Mutating a nanobody against a bacterial Sel1 repeat family protein

The starting design is a nanobody that rests all three CDR loops on a mostly helical patch near the C-terminus of a bacterial Sel1 repeat family protein. Every structure and binding change described here is a computed prediction, not a measurement.

Target sequence: MEKKGDENPMSQTLSHQQNLVKNFLKGINFSILLAVFSFSSASFANDFDEGLEAIHGTDYKKALKILVPLASKGHAPSQYNLGVMHEWGNGVPKDYVKAMKWYRLSAKGSHKDAQNNLGAMYSKGEGTEQNFINALKWFLISAENGSEAGIKNIDIIEKRMSQEQITKARKLAREWSKKHREKEL

Starting nanobody: QVQLVESGGGVVQPGRSLRLSCAASGFGFKIISEGWYRQAPGKQRELVARINLVIEEINYADSVKGRFTISRDNSKNTMYLQMNSLKPEDTAVYYCAAFILDSSGNARDHWGQGTQVTVSS

Structure prediction before any mutation:
Amino acid sequence: MEKKGDENPMSQTLSHQQNLVKNFLKGINFSILLAVFSFSSASFANDFDEGLEAIHGTDYKKALKILVPLASKGHAPSQYNLGVMHEWGNGVPKDYVKAMKWYRLSAKGSHKDAQNNLGAMYSKGEGTEQNFINALKWFLISAENGSEAGIKNIDIIEKRMSQEQITKARKLAREWSKKHREKEL
Amino acid sequence: QVQLVESGGGVVQPGRSLRLSCAASGFGFKIISEGWYRQAPGKQRELVARINLVIEEINYADSVKGRFTISRDNSKNTMYLQMNSLKPEDTAVYYCAAFILDSSGNARDHWGQGTQVTVSS
């Protein structure tokens, strides 16, 4: 006998359970959007799609079996999804430190939702000491990569920062982007 | 629903100037970054100049530094490229491009149609 309608928090768009958690963490937008991006490697793309299907089906054991090897090879969308799974305790114990470690790896791979979520964790002191300068740095980087949540979070967090702190965060974001900027066609 | 409309290309003699314009029209969008690219015959498209509106940074290709200036009029959503001291090597099709977040939350590149700049003696 199988239960119906039991939803993976990652596959849920806006369940009332997710709304309760978001209200508890209010003030900073978190990206819950699963990363569905095309990659240059067809092998990674096929395996990653299967991992996402497993997440949507709440088969977290299967999802981990697929995503952990991909993430270990540097696949940024897989690293992002492992970060989300640790943040919410999907198939693994909830662990903000591990979530942040996965988000950092994914963020270095230019994953905009991981960059936004890393910023959000800095702003709330989850898995790290609270740091508004680092939070704004990562929101700026995520917004530069097209994150709508990052753009919104810039507006929110700047209201809580001095101009000196904002200037420092912008400098750090520019230095990061210069070092990690991808060539654009 | 965003359109990039270019203007200002033409034929000029070496040492002269041109000013390119790129107007972004529409509503419900936010420009994240914007710039000019060019493609000379037989060459790959290259970045000329770009403004990152989020981190407030301007970048130039080495070949145009000191000669070209990118700027914006934010009230008109119009980007400009002032091209001074033009050389035959600047002959190319110039494209404006922008990375734009739309009202549906999607961010993607948008390209203008291109405008020809010819620098000939």

Numbering is sequential along each chain and follows no antibody scheme. CDR2 lies against target L140, A143 and E144, and reaches a basic stretch formed by target R170, R174 and R181. CDR1 and CDR3 cover the neighboring surface from target E144 to I151, while framework W111 meets target L185. This design is the first template, meaning the best design so far, and all mutations are in the nanobody.

Round 1 is K30R+E56R. K30 in CDR1 rests on target I151, and E56 in CDR2 grazes target R170 and R174. Under this pair, predicted affinity goes down sharply. No reliable pose emerges. An arginine at 56 may be repelled by the target arginines, though this round cannot separate the two mutations.

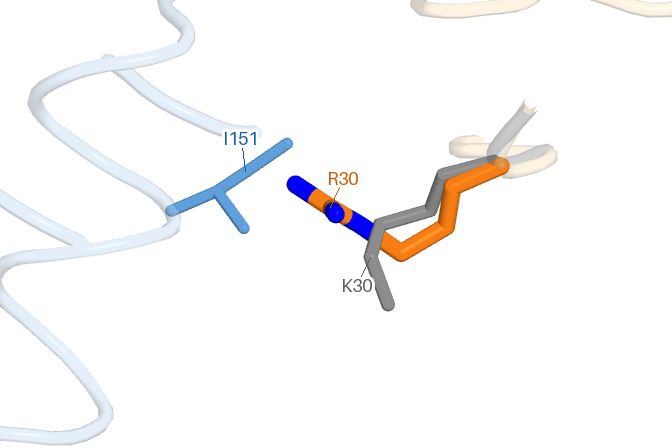
K30R is overlaid on the template's pose, with the old side chain gray, the new one orange and target I151 blue. In every panel, a dashed line is a polar contact in that particular model; some don't hold up in repeat predictions, and the text doesn't count them.

Round 2 is K30F, replacing the lysine that leans on target I151. If it is made, binding is likely to be poorer. The variant's placement is uncertain, but a rigid ring may fit this spot less well than lysine's slender, flexible chain.

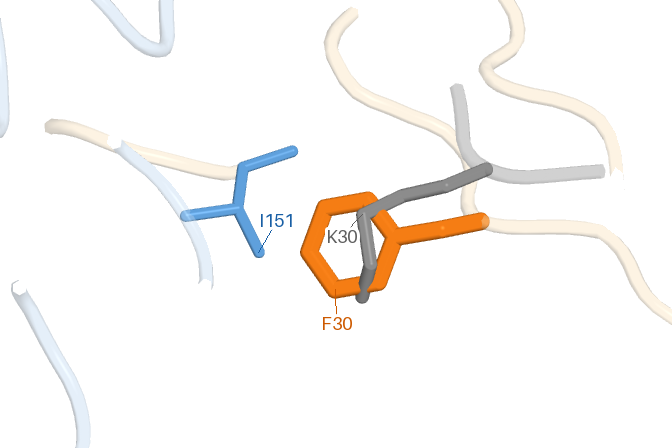
K30F is shown beside target I151.

Round 3 is V54E+L101R. V54 in CDR2 sits against target L140, A143 and E144, with a backbone hydrogen bond to target R170, and L101 in CDR3 touches target E148. As a result of these mutations, modelled affinity decreases greatly. The binding mode is unresolved. A carboxylate among nonpolar residues and beside target E144 is a plausible cost, although L101R may contribute.

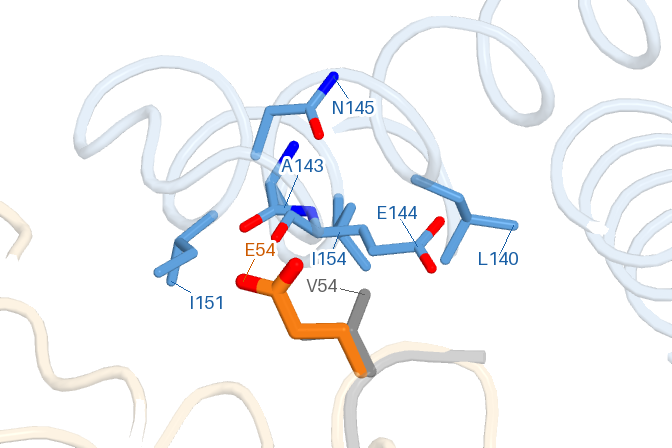
V54E is overlaid on the template's pose among target L140, A143, E144, I151 and I154.

Round 4 is R50I, at a CDR2 residue that only brushes target E184. The variant's predicted affinity is far lower. It has no dependable pose, and so light a contact does not explain the loss. The arginine may support the loop or contribute longer-range electrostatics.

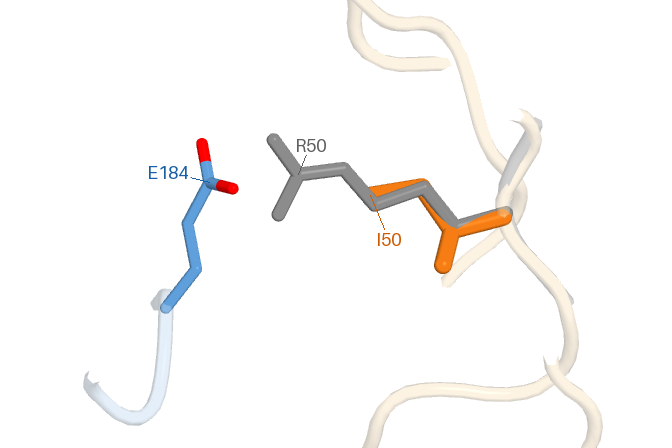
R50I is overlaid on the template's pose near target E184.

Round 5 is F99A, at the CDR3 ring that covers target N145 and G146. Under F99A, computed affinity goes down steeply. The complex cannot be placed with confidence. Glycine leaves the target backbone exposed to a flat ring, and alanine is probably too short to cover it.

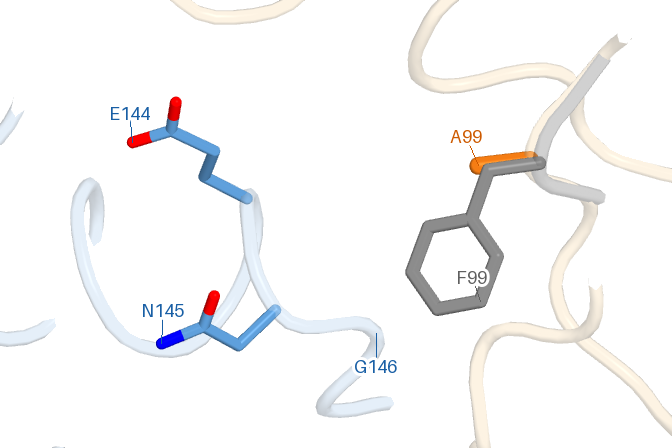
F99A is overlaid on the template's pose beside target E144, N145 and G146.

Round 6 is E56R+L101V. E56 lies at the edge of target R170 and R174, while L101 contacts target E148. If both are made, binding is likely to be much poorer. With no trustworthy structure, charge repulsion at 56 and valine's shorter reach at 101 both remain possible causes.

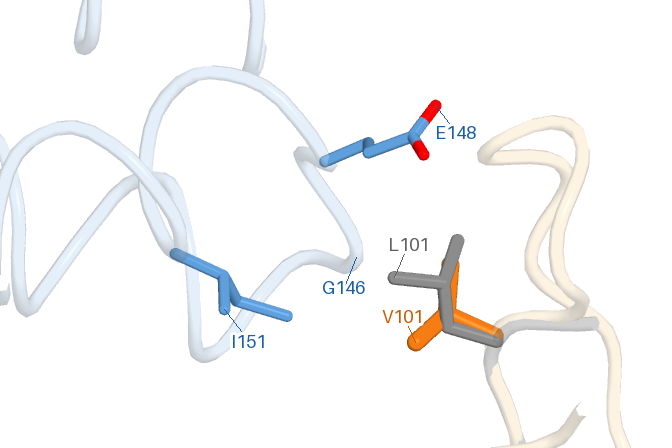
L101V is overlaid on the template's pose near target G146, E148 and I151.

Round 7 is I55H+E57R, both in CDR2. I55 lies against target R174 and makes a backbone hydrogen bond to it, and E57 forms a salt bridge with target R181. As a result of the pair, predicted affinity decreases heavily. New contacts cannot be assigned. Reversing the charge at 57 presumably turns attraction into repulsion, and histidine may also pack less well than isoleucine.

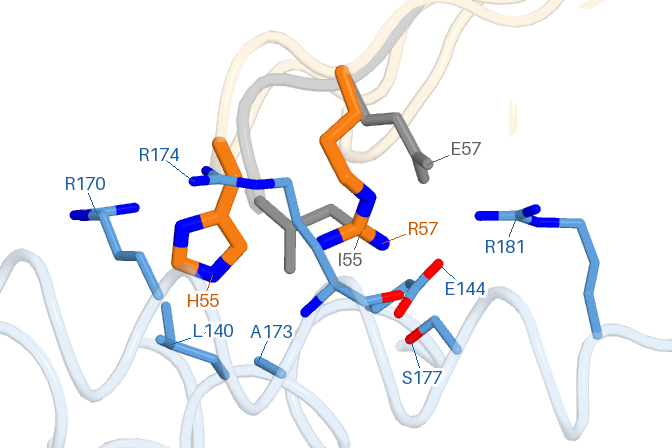
I55H+E57R is overlaid on the template's pose near target residues including R170, R174 and R181.

Round 8 is N52E+V54E. N52 in CDR2 hydrogen-bonds to target E144, and V54 nestles against target L140, A143 and E144. This variant's expected affinity falls a long way. No clear pose is found. Two new acids beside target E144 would probably repel it and each other.

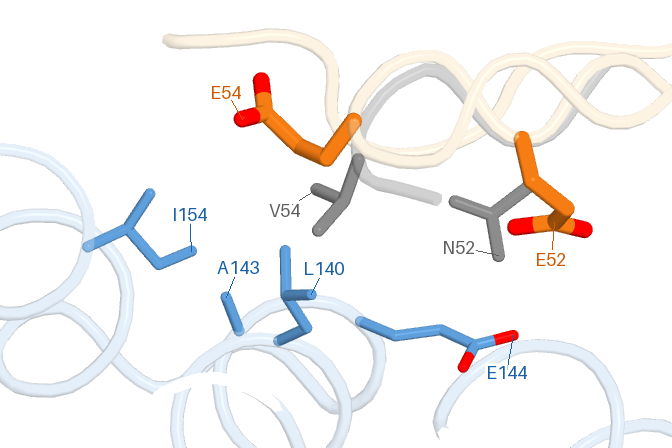
N52E+V54E is overlaid on the template's pose with target L140, A143, E144 and I154.

Round 9 is E56R alone, at the glutamate that skims target R170 and R174. Under E56R, predicted affinity goes down sharply. The pose is again uncertain, but the loss fits repulsion from the basic stretch. This mutation could account for rounds 1 and 6, so those say little about K30R or L101V.

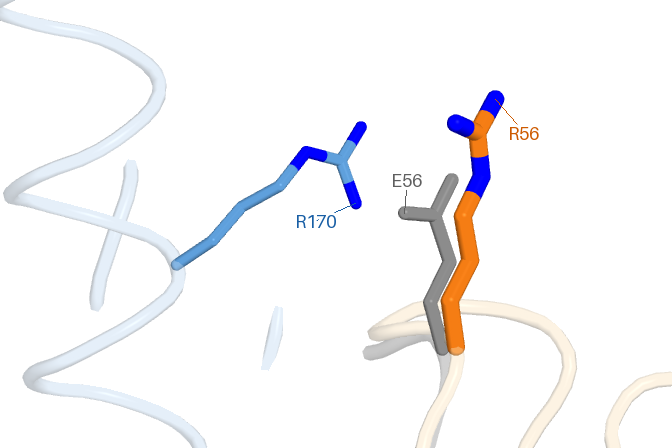
E56R is overlaid on the template's pose beside target R170.

Round 10 is V54L, lengthening the side chain that meets target L140, A143 and E144. If it is made, binding is likely to be far poorer. No reliable contacts can be read. Since leucine is also nonpolar, side-chain shape or backbone preference seems to matter here beyond hydrophobicity.

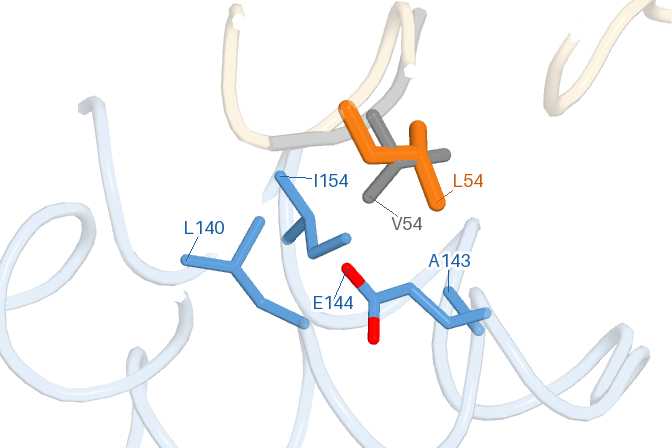
V54L is shown with target L140, A143, E144 and I154.

Round 11 is E57D, shortening the acid that pairs with target R181. As a result of E57D, predicted affinity increases, and the mutation joins the template. D57 rests against target R174 in place of the salt bridge, and nanobody V54 loses its contact with target E144. The shorter acid may sit more comfortably while keeping negative charge near the arginines, though the contacts do not clearly explain the gain.

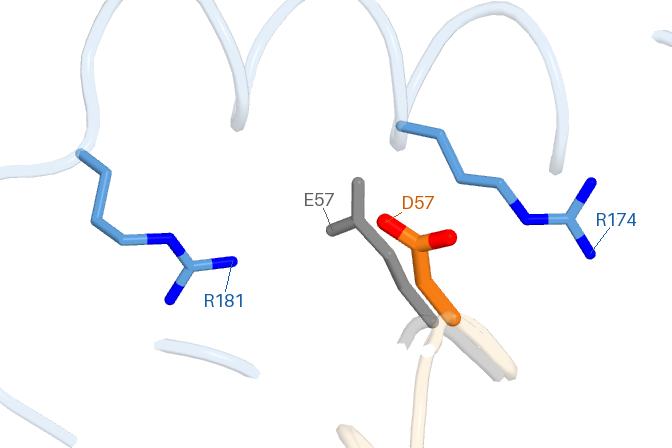
E57D is shown with target R174 and R181.

Round 12 is G28T, at a CDR1 glycine with no lasting target contact. The variant's modelled affinity is higher, so the template now carries G28T+E57D. T28 makes no consistent contact either. The effect is presumably indirect, perhaps through a less flexible loop.

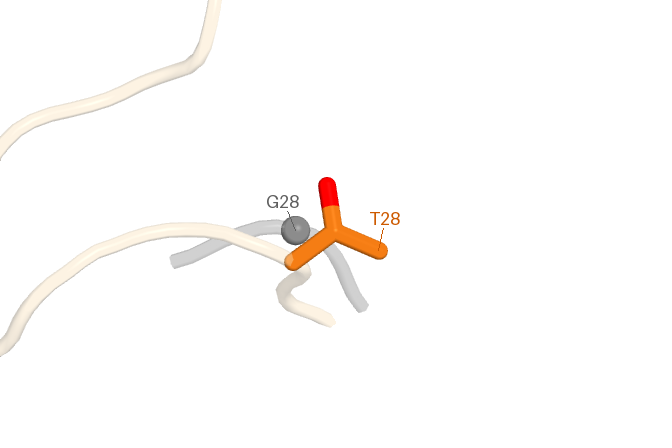
G28T is shown with no target residue close enough to draw.

Round 13 is E56D+L101T. In the current template, E56 forms a salt bridge with target R170, and L101 still touches target E148. Under this pair, computed affinity goes down greatly. The variant has no settled placement. Aspartate may fall short of target R170, or threonine may give up leucine's packing, and neither is tested alone.

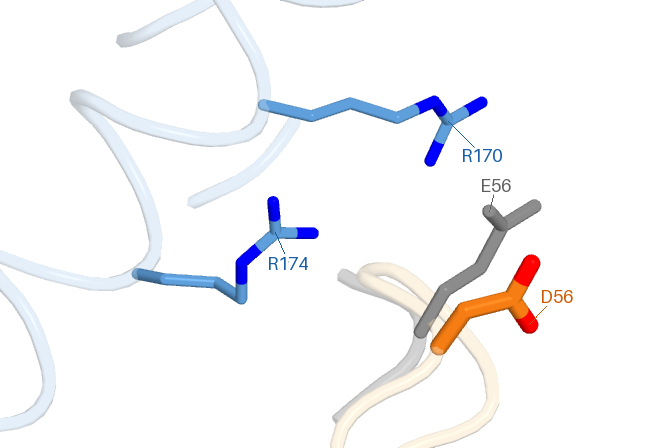
E56D is overlaid on the template's pose near target R170 and R174.

Round 14 is V54Q. The valine now contacts target L140 and A143 and keeps its backbone bond to target R170. If V54Q is made, binding is likely to be much poorer. The pose is unreliable, but a polar amide is probably costly to bury on this largely nonpolar patch.

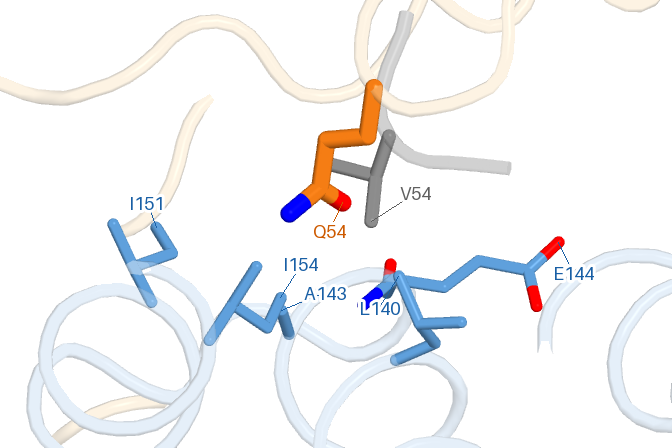
V54Q is overlaid on the template's pose among target L140, A143, E144, I151 and I154.

Round 15 is V54G, removing the side chain that meets target L140 and A143. As a result, predicted affinity decreases steeply. No convincing complex emerges. Glycine likely leaves the patch uncovered and loosens CDR2.

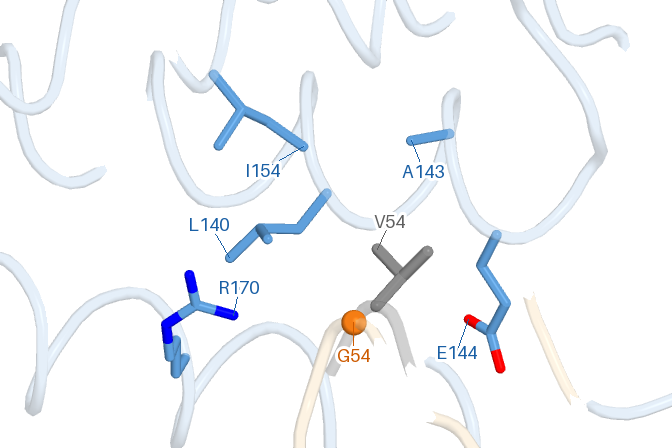
V54G is overlaid on the template's pose with target L140, A143, E144, I154 and R170.

Round 16 is N52Q+V54F. N52 hydrogen-bonds to target E144, and V54 sits on target L140 and A143. The variant's predicted affinity is far higher, and it becomes the template. Q52 touches target E144 without the hydrogen bond. F54 leaves target L140 and spans A143, E144, I151 and I154, with backbone hydrogen bonds to E144 and R170. Nanobody I55 also gains packing and a backbone bond with target E144.

Elsewhere, nanobody I32 loses its contact with target G146, and two links present in the previous template disappear: nanobody S33 to the backbone of target L185, and nanobody R45 to target E184. The ring plausibly reaches nonpolar surface that valine misses and leucine fits poorly. It may need Q52 to do so, however, and the credit belongs to the pair.

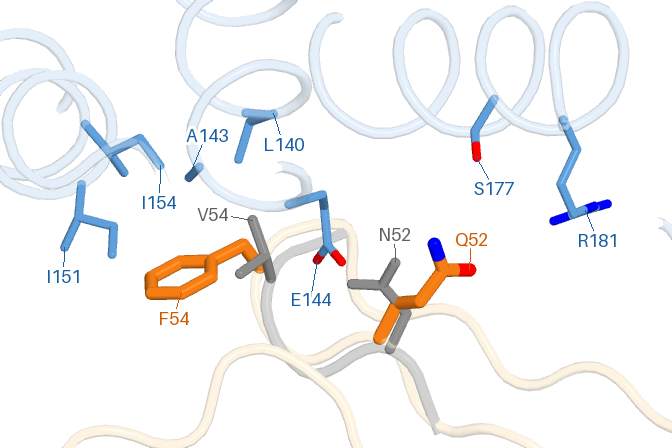
N52Q+V54F is shown with target residues including L140, A143, E144, I151 and I154.

The best design overall is G28T+N52Q+V54F+E57D. It is predicted to bind far better than the start, with a confidently modelled interface.

Final nanobody: QVQLVESGGGVVQPGRSLRLSCAASGFTFKIISEGWYRQAPGKQRELVARIQLFIEDINYADSVKGRFTISRDNSKNTMYLQMNSLKPEDTAVYYCAAFILDSSGNARDHWGQGTQVTVSS

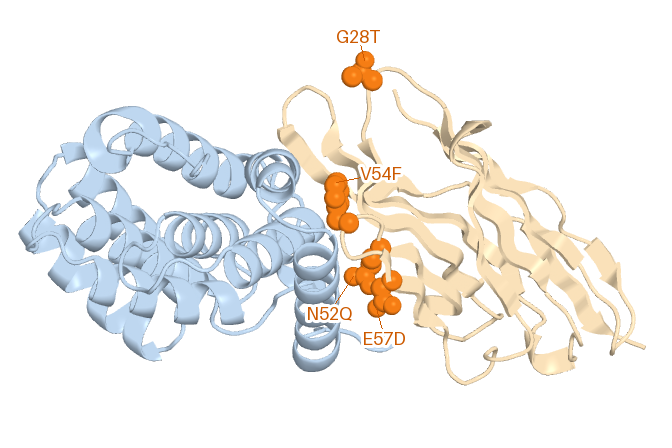
The whole final complex shows the target in pale blue, the nanobody in pale orange and the mutated side chains as orange spheres.

The predictions favor a binder whose CDR2 carries the interface. They prefer phenylalanine at 54, together with glutamine at 52, with the ring covering target A143, I151 and I154. Nonpolar I55 lies over target L140 and R174, and backbone bonds tie the loop to target E144. Acids suit the basic stretch, with glutamate at 56 facing target R170 and aspartate at 57 against target R174. Around this core, the favored nanobody keeps K30 on target I151, the F99 ring over target N145 and G146, and threonine at 28. It also keeps R50, despite its final proximity to target R181, and L101, which is never mutated alone.

The predictions disfavor positive charge at 56 and probably 57, phenylalanine at 30, isoleucine at 50 and alanine at 99. At 54, glycine, glutamine and leucine all fare badly alongside N52, as do both variants carrying glutamate, so that position appears to need a nonpolar side chain of a particular shape.